User: The target is pyrroloquinoline quinone biosynthesis protein PqqD.

Target sequence: MLRKNKPKKRRLPTIDEFLKYIPKRADLEWSTNQEGLVEIKMEKFSSNFGKSFLKVIKKENYFTANMDKYGSLVWKNSDGKKTVKEILKIMEKEFPKQENLDQRLILFLQQMNSLRYINL

Starting minibinder: MEERRQDLERYLSGLKFAEPPDDPEVAASQFRVLAEDFGIPEELVEAFLRALEENPGIPASELFSRYLRELWRLYFEMMQ

All structures and binding outcomes here come from computation, not measurement.

What happens to affinity for the target when Q6F/L68Q is introduced into the binder?

Model: Predicted affinity rises. Binder Q6 has no lasting contact, whereas F6 rests against target Q103. In the binder's fourth helix, L68 only grazes target Q111, while the polar Q68 hydrogen-bonds to it. The binder also shifts, its R4 gaining a salt bridge to target D102 and its Y11 leaving target Q103. Either edit could be responsible, and both enter the current lead.

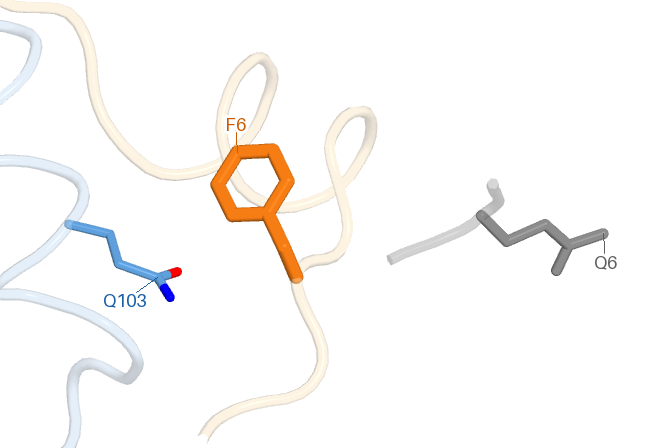
Q6F near target Q103, with the old binder overlaid on the new pose; close-ups show old side chains gray, new ones orange and target residues blue. These views use one predicted model apiece and draw its polar contacts as dashes; some don't hold up in repeat predictions, and the text doesn't count them.

User: What's the verdict on D23S/Q30H/Y75R?

Model: Unfavourable, with much weaker predicted binding. Binder S23 lacks the charge that paired D23 with target K44. H30 keeps Q30's contact with target L115 and adds F63, but loses the hydrogen bond to Y117. Binder R75 reaches target L12 as the pose moves. The lost polar links plausibly outweigh these additions.

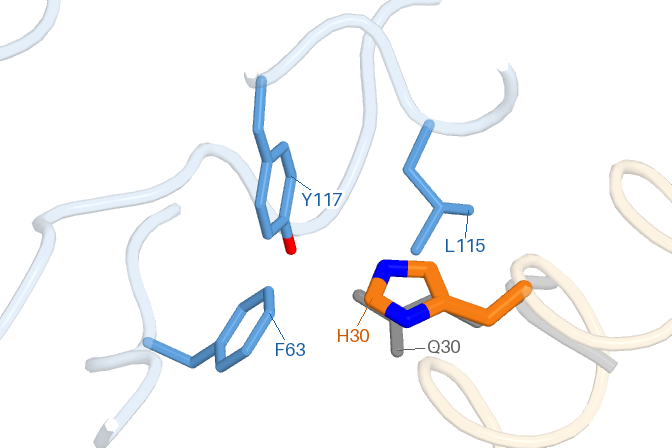
Q30H with target F63, L115 and Y117.

User: Would R4F/V26A leave the binder binding any differently from the current lead?

Model: Yes, far more weakly by prediction, with no reliable placement on the target. Phenylalanine cannot replace binder R4's salt bridge to target D102, and alanine offers less surface than binder V26 sets against target K44 and F63. Either loss could matter.

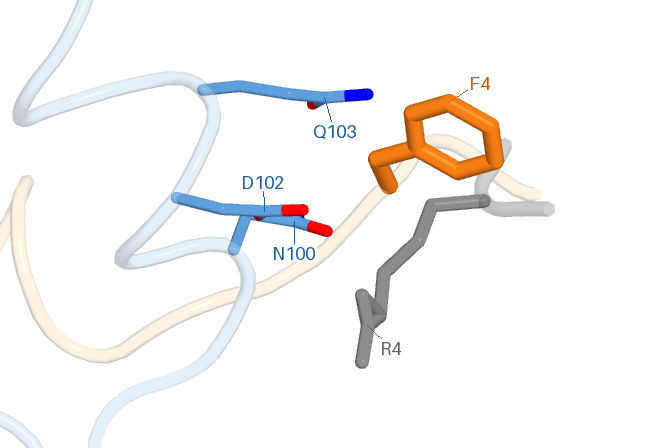
R4F, overlaid on the earlier pose, with target N100, D102 and Q103.

User: Classify the effect of F6Y/Y75F on binding as increased, decreased or unchanged.

Model: Essentially unchanged in the prediction. The binder repositions, and Y6 trades target Q103 for L12, P13, T14, I15 and I106, hydrogen-bonding to the P13 backbone. Binder F75 also meets target L12. However, binder Y11, V33 and F76 lose target R104, S114 and L107, respectively, so gains and losses may cancel. The current lead stays.

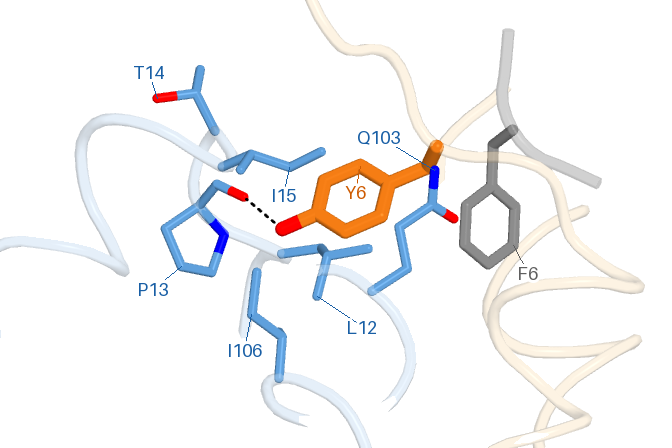
F6Y with target L12, P13, T14, I15, Q103 and I106, the old binder overlaid on the new pose.

User: What happens to affinity with F6N/R10Q?

Model: Predicted affinity holds steady, and the edits are not kept. Binder F6's contact with target Q103 and binder R10's salt bridge to target E99 both vanish, and neither replacement finds a stable partner. The shifted pose also breaks binder R4's salt bridge to target D102. These links appear dispensable here.

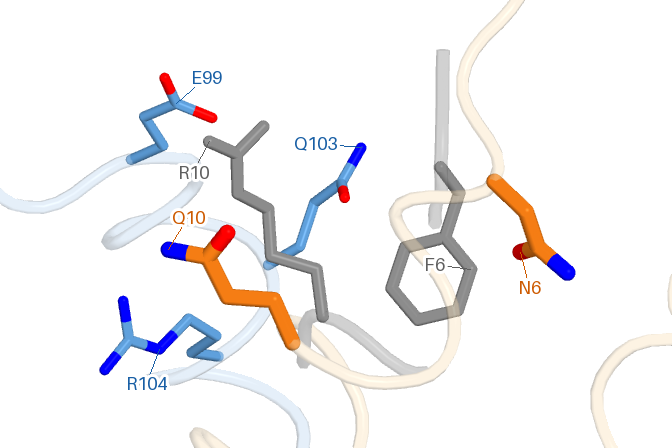
F6N/R10Q with target E99, Q103 and R104.

User: What's the verdict on Y11F/F17L/F38Y?

Model: Strongly unfavourable for predicted binding, and the complex cannot be modelled with confidence. In the current lead, binder Y11 lies against target R104 and L107, F17 against R104 and F108, and F38 against L107 and Q110. The edits remove a hydroxyl at 11, an aromatic ring at 17, and add a hydroxyl at 38. Their effects cannot be separated here.

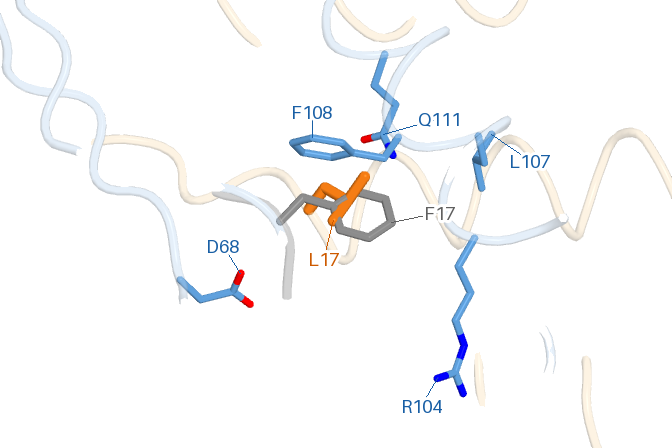
F17L, overlaid on the earlier pose, with target D68, R104, L107, F108 and Q111.

User: Would Y11F/F17W make the binder bind any differently?

Model: Yes, it is predicted to bind more strongly, and becomes the current lead. Binder W17 retains F17's backbone hydrogen bond to target D68 and its contacts with R104 and F108, while extending to Y70, V74, M91, L101 and L105. The larger ring seems to fill this mostly hydrophobic pocket better. In the adjusted pose, binder F11 keeps target R104 and L107, adds N100 and Q103, and hydrogen-bonds to R104 through its backbone. The credit may be shared, but Y11F alone is unlikely to explain the previous trial's drop.

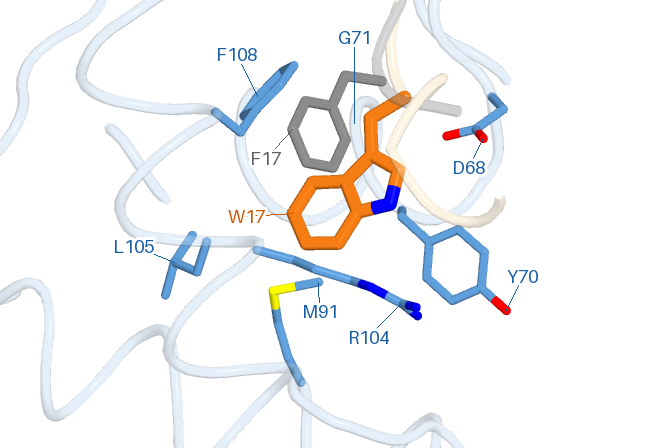
F17W with target D68, Y70, G71, M91, R104, L105 and F108.

User: Classify the effect of L15Q/L34W/F38H on binding.

Model: Greatly decreased, as predicted, with no dependable pose. Binder L15, L34 and F38 together cover the target helix at L107, Q110, Q111 and L115. Glutamine and histidine make that covering more polar, and tryptophan may be too bulky at 34.

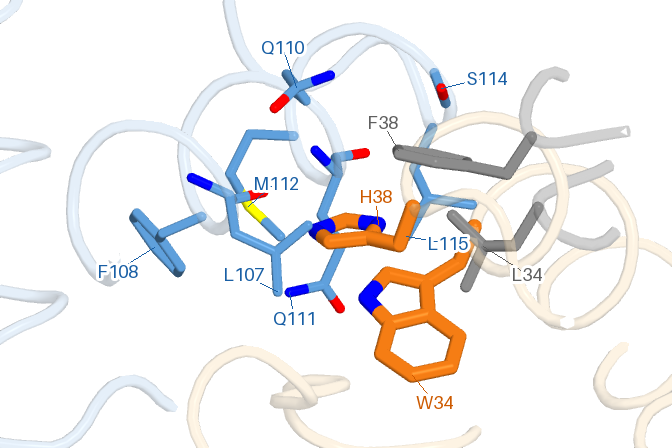
L34W/F38H, overlaid on the earlier pose, with target L107, F108, Q110, Q111, M112, S114 and L115.

User: What happens to affinity with W17G/E19F?

Model: Predicted affinity falls sharply, and the binder's placement becomes uncertain. Glycine removes the ring that fills the pocket around target L105 and F108, the likeliest cause. Binder E19, which touches target N66 and pairs with its backbone, changes too and may contribute.

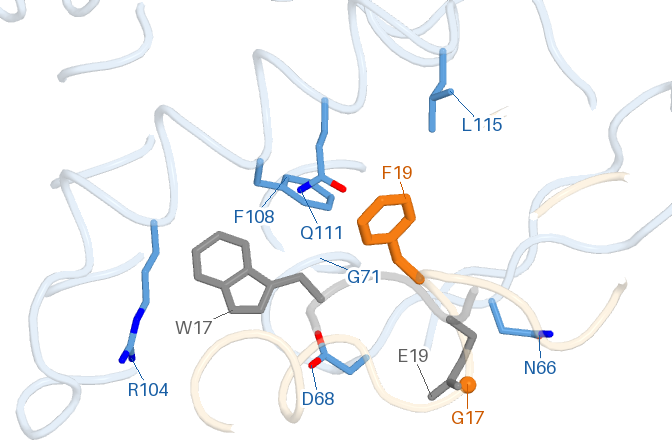
W17G/E19F, overlaid on the earlier pose, with target N66, D68, G71, R104, F108, Q111 and L115.

User: What's the verdict on L15P/A18L/S29Q?

Model: Favourable: predicted binding improves, making this the current lead. Binder L15 touches target L107, whereas P15 sits against Y70 and may stiffen the loop carrying W17. Binder L18 keeps A18's contact with target M67 and extends to M112, a good hydrophobic match. Binder Q29 only brushes target K44. The loop edits look the likelier contributors, though neither is isolated. The gain comes despite binder Q68 losing its hydrogen bond to target Q111.

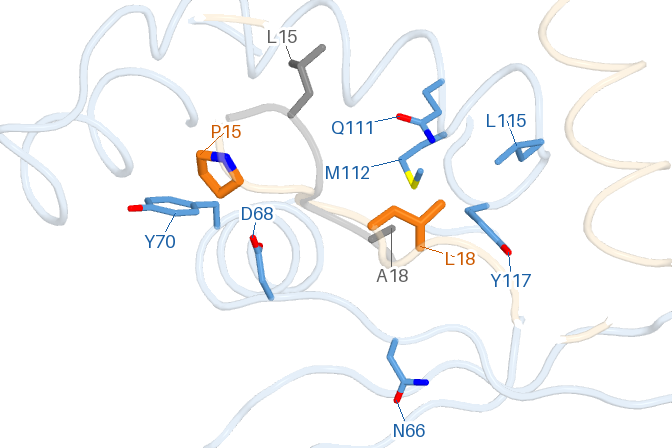
L15P/A18L with target N66, D68, Y70, Q111, M112, L115 and Y117.

User: Would Q30M/F38G change how the binder binds?

Model: Yes, it is expected to bind more weakly. Binder M30 touches target F63 and L115 but lacks Q30's hydrogen bond to Y117. Glycine at binder 38 removes the ring lying across target L107, Q110 and Q111, leaving only a faint contact with the target's R10. Both losses could contribute.

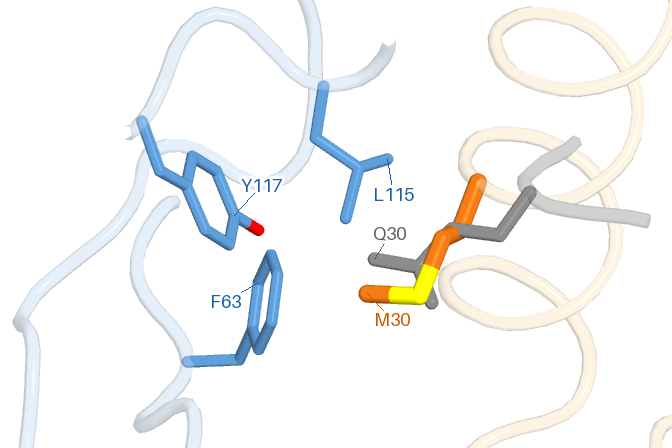
Q30M with target F63, L115 and Y117.

User: Classify the effect of E3D/F76L on binding.

Model: Effectively unchanged in the model, so the current lead stands. Binder position 3 has no persistent target contact with either acid. Binder L76 gives up F76's contact with target L107, which suggests that contact is peripheral.

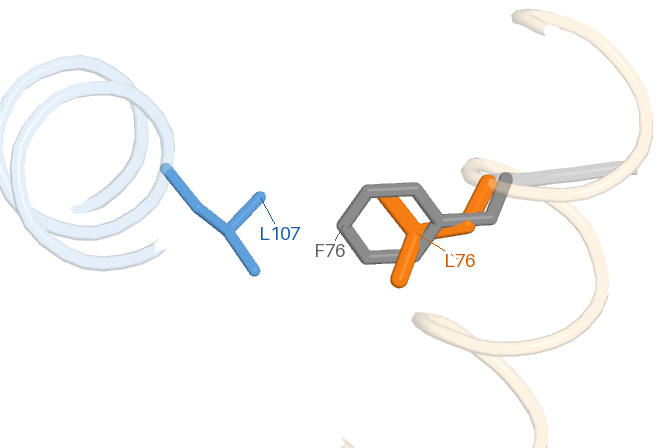
F76L with target L107.

User: What happens to affinity with W17G/F38R?

Model: Predicted affinity falls steeply, and no trustworthy complex emerges. Binder G17 has no side chain for the tryptophan pocket, while R38 substitutes a flexible, charged chain for the ring beside target L107. Both W17G variants fare very poorly with different companion edits, which points toward position 17.

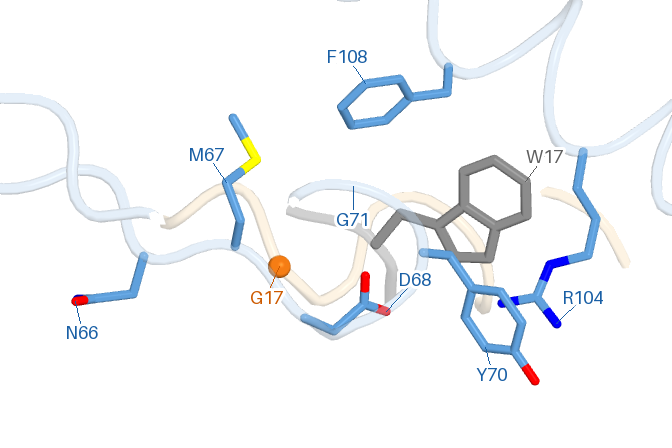
W17G with target N66, M67, D68, Y70, G71, R104 and F108.

User: What's the verdict on P15E/Q30E/E43D?

Model: Very unfavourable for predicted binding, with the pose left unresolved. Binder P15 rests against target Y70, and Q30 touches target L115 and hydrogen-bonds to Y117. Glutamates would bring charge to both rather hydrophobic spots and may loosen the loop at 15. Binder E43 has no regular target contact, making its edit a less obvious cause.

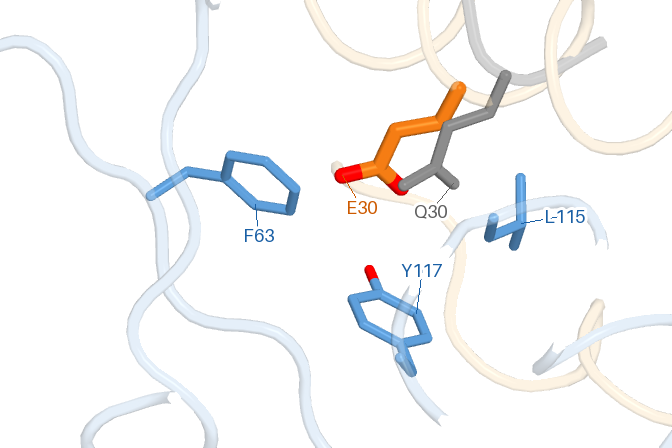
Q30E, overlaid on the earlier pose, with target F63, L115 and Y117.

User: Would L18F/E19G/F38Y alter binding relative to the current lead?

Model: Yes, modelled binding is weaker. Binder F18 keeps L18's contacts with target M67 and M112 and adds A65, F108 and Y117. Binder G19 preserves the backbone bond to target N66 but loses E19's packing there. Binder Y38 hydrogen-bonds to the target's Q110 backbone but leaves L107 and Q111. Those losses, or a more flexible loop, may outweigh the wider reach at 18.

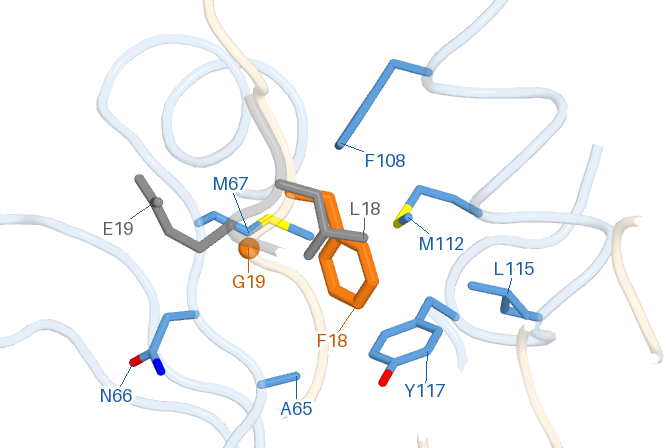
L18F/E19G with target A65, N66, M67, F108, M112, L115 and Y117.

User: Classify the effect of R10L/Y75R on binding.

Model: Decreased, according to the prediction. Binder L10 replaces the salt bridge to target E99 with packing against E99 and N100. Binder R75 keeps Y75's hydrogen bond to target Q110 but swaps L107 for L12. Binder F11 also loses target N100 and Q103, and L18 loses M112. Since the E99 bridge seemed dispensable earlier, R75 or these indirect losses may matter more.

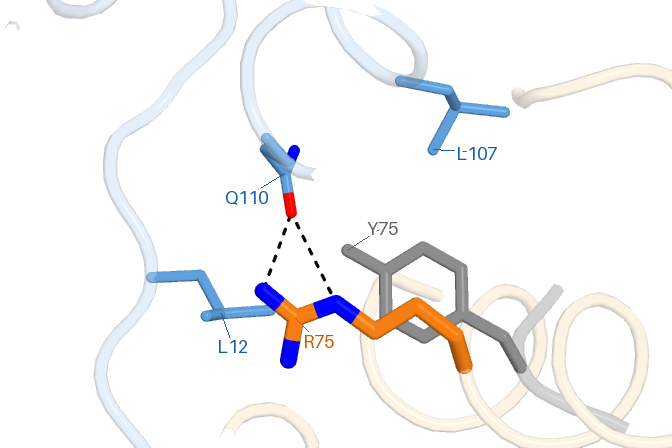
Y75R with target L12, L107 and Q110.

User: What happens to affinity with D37N/F38N?

Model: Predicted affinity falls. Binder N37, like D37, hydrogen-bonds to target S114, though now to its backbone. Binder N38 forms hydrogen bonds to target Q110 and S114 but gives up the ring's packing against L107, Q110 and Q111. New polar links apparently do not make up for lost nonpolar surface here.

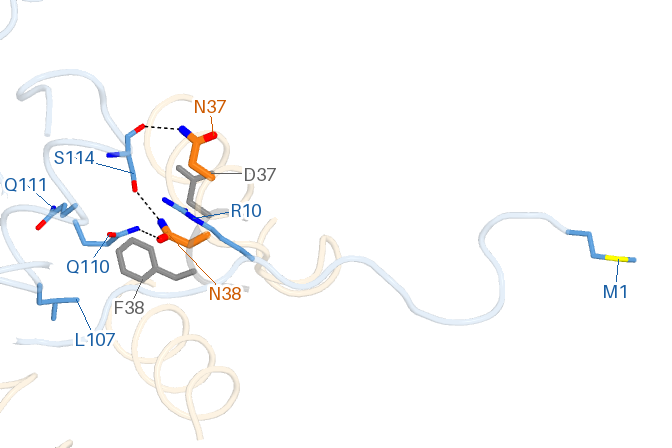
D37N/F38N with target M1, R10, L107, Q110, Q111 and S114.

User: What's the verdict on K16Y/W17I?

Model: Unfavourable, with far weaker binding expected. Binder position 16 only skims target D68 as either residue. Binder I17 keeps the backbone bond to target D68 and touches Y70, G71, R104 and F108, but no longer reaches V74, M91, L101 or L105. Isoleucine is hydrophobic, yet seems too short for this pocket.

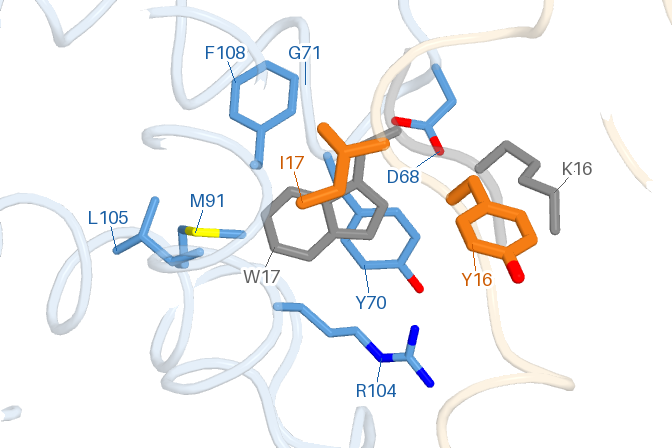
K16Y/W17I with target D68, Y70, G71, M91, R104, L105 and F108.

User: Would F6Q/W17I leave the binder binding any differently?

Model: Yes, much more weakly in the prediction. Binder Q6 loses only F6's glancing contacts with target N100 and Q103. Binder I17 again keeps its backbone bond, but of the pocket residues it touches just target G71 and F108. With both W17I variants dropping heavily beside seemingly minor edits, the underfilled pocket is the probable cause.

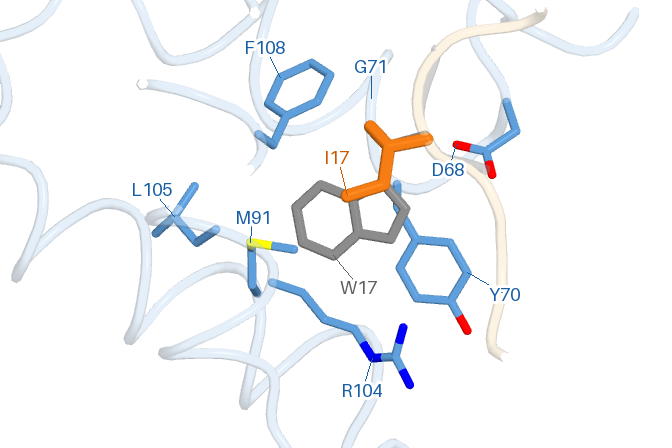
W17I with target D68, Y70, G71, M91, R104, L105 and F108.

User: Which design comes out best, and what does this target want from a binder?

Model: The best carries Q6F/Y11F/L15P/F17W/A18L/S29Q/L68Q. Its interface is modelled confidently, and it is predicted to bind far better than the start.

Final sequence: MEERRFDLERFLSGPKWLEPPDDPEVAAQQFRVLAEDFGIPEELVEAFLRALEENPGIPASELFSRYQRELWRLYFEMMQ

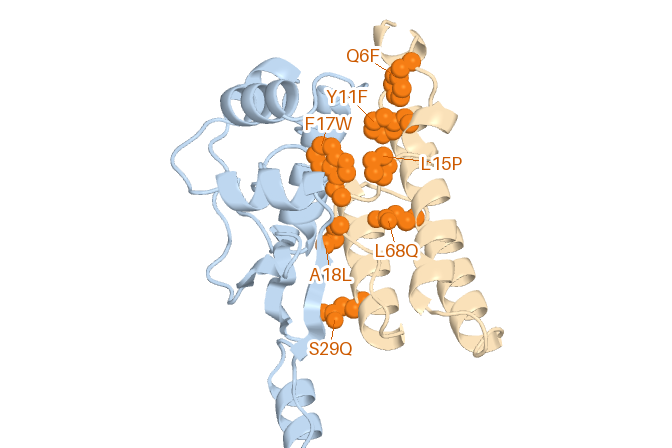
The final complex, with the target pale blue, the binder pale orange and side chains that differ from the start as orange spheres.

Above all, the predictions favour a large aromatic at binder 17, with tryptophan filling the pocket lined by target Y70, V74, M91, L101, R104, L105 and F108. The surrounding loop hydrogen-bonds to the target backbone at D68 and N66. Favoured alongside it are the binder's F11 against target R104, P15 against Y70, and L18 against M67 and M112.

Along the target helix from L107 to L115, the predictions favour nonpolar cover from binder L34 and F38, supported by Y75. They also favour retaining binder V26 and the polar links from binder D23 to target K44 and binder Q30 to target Y117. These preferences are tentative, because every trial combines edits. Binder positions 3, 6 and 76 appear more tolerant.

The predictions argue against small or aliphatic residues at binder 17, glycine or polar replacements at 38, and arginine at 75. Extra contacts elsewhere are not expected to compensate for emptying the pocket or uncovering that helix.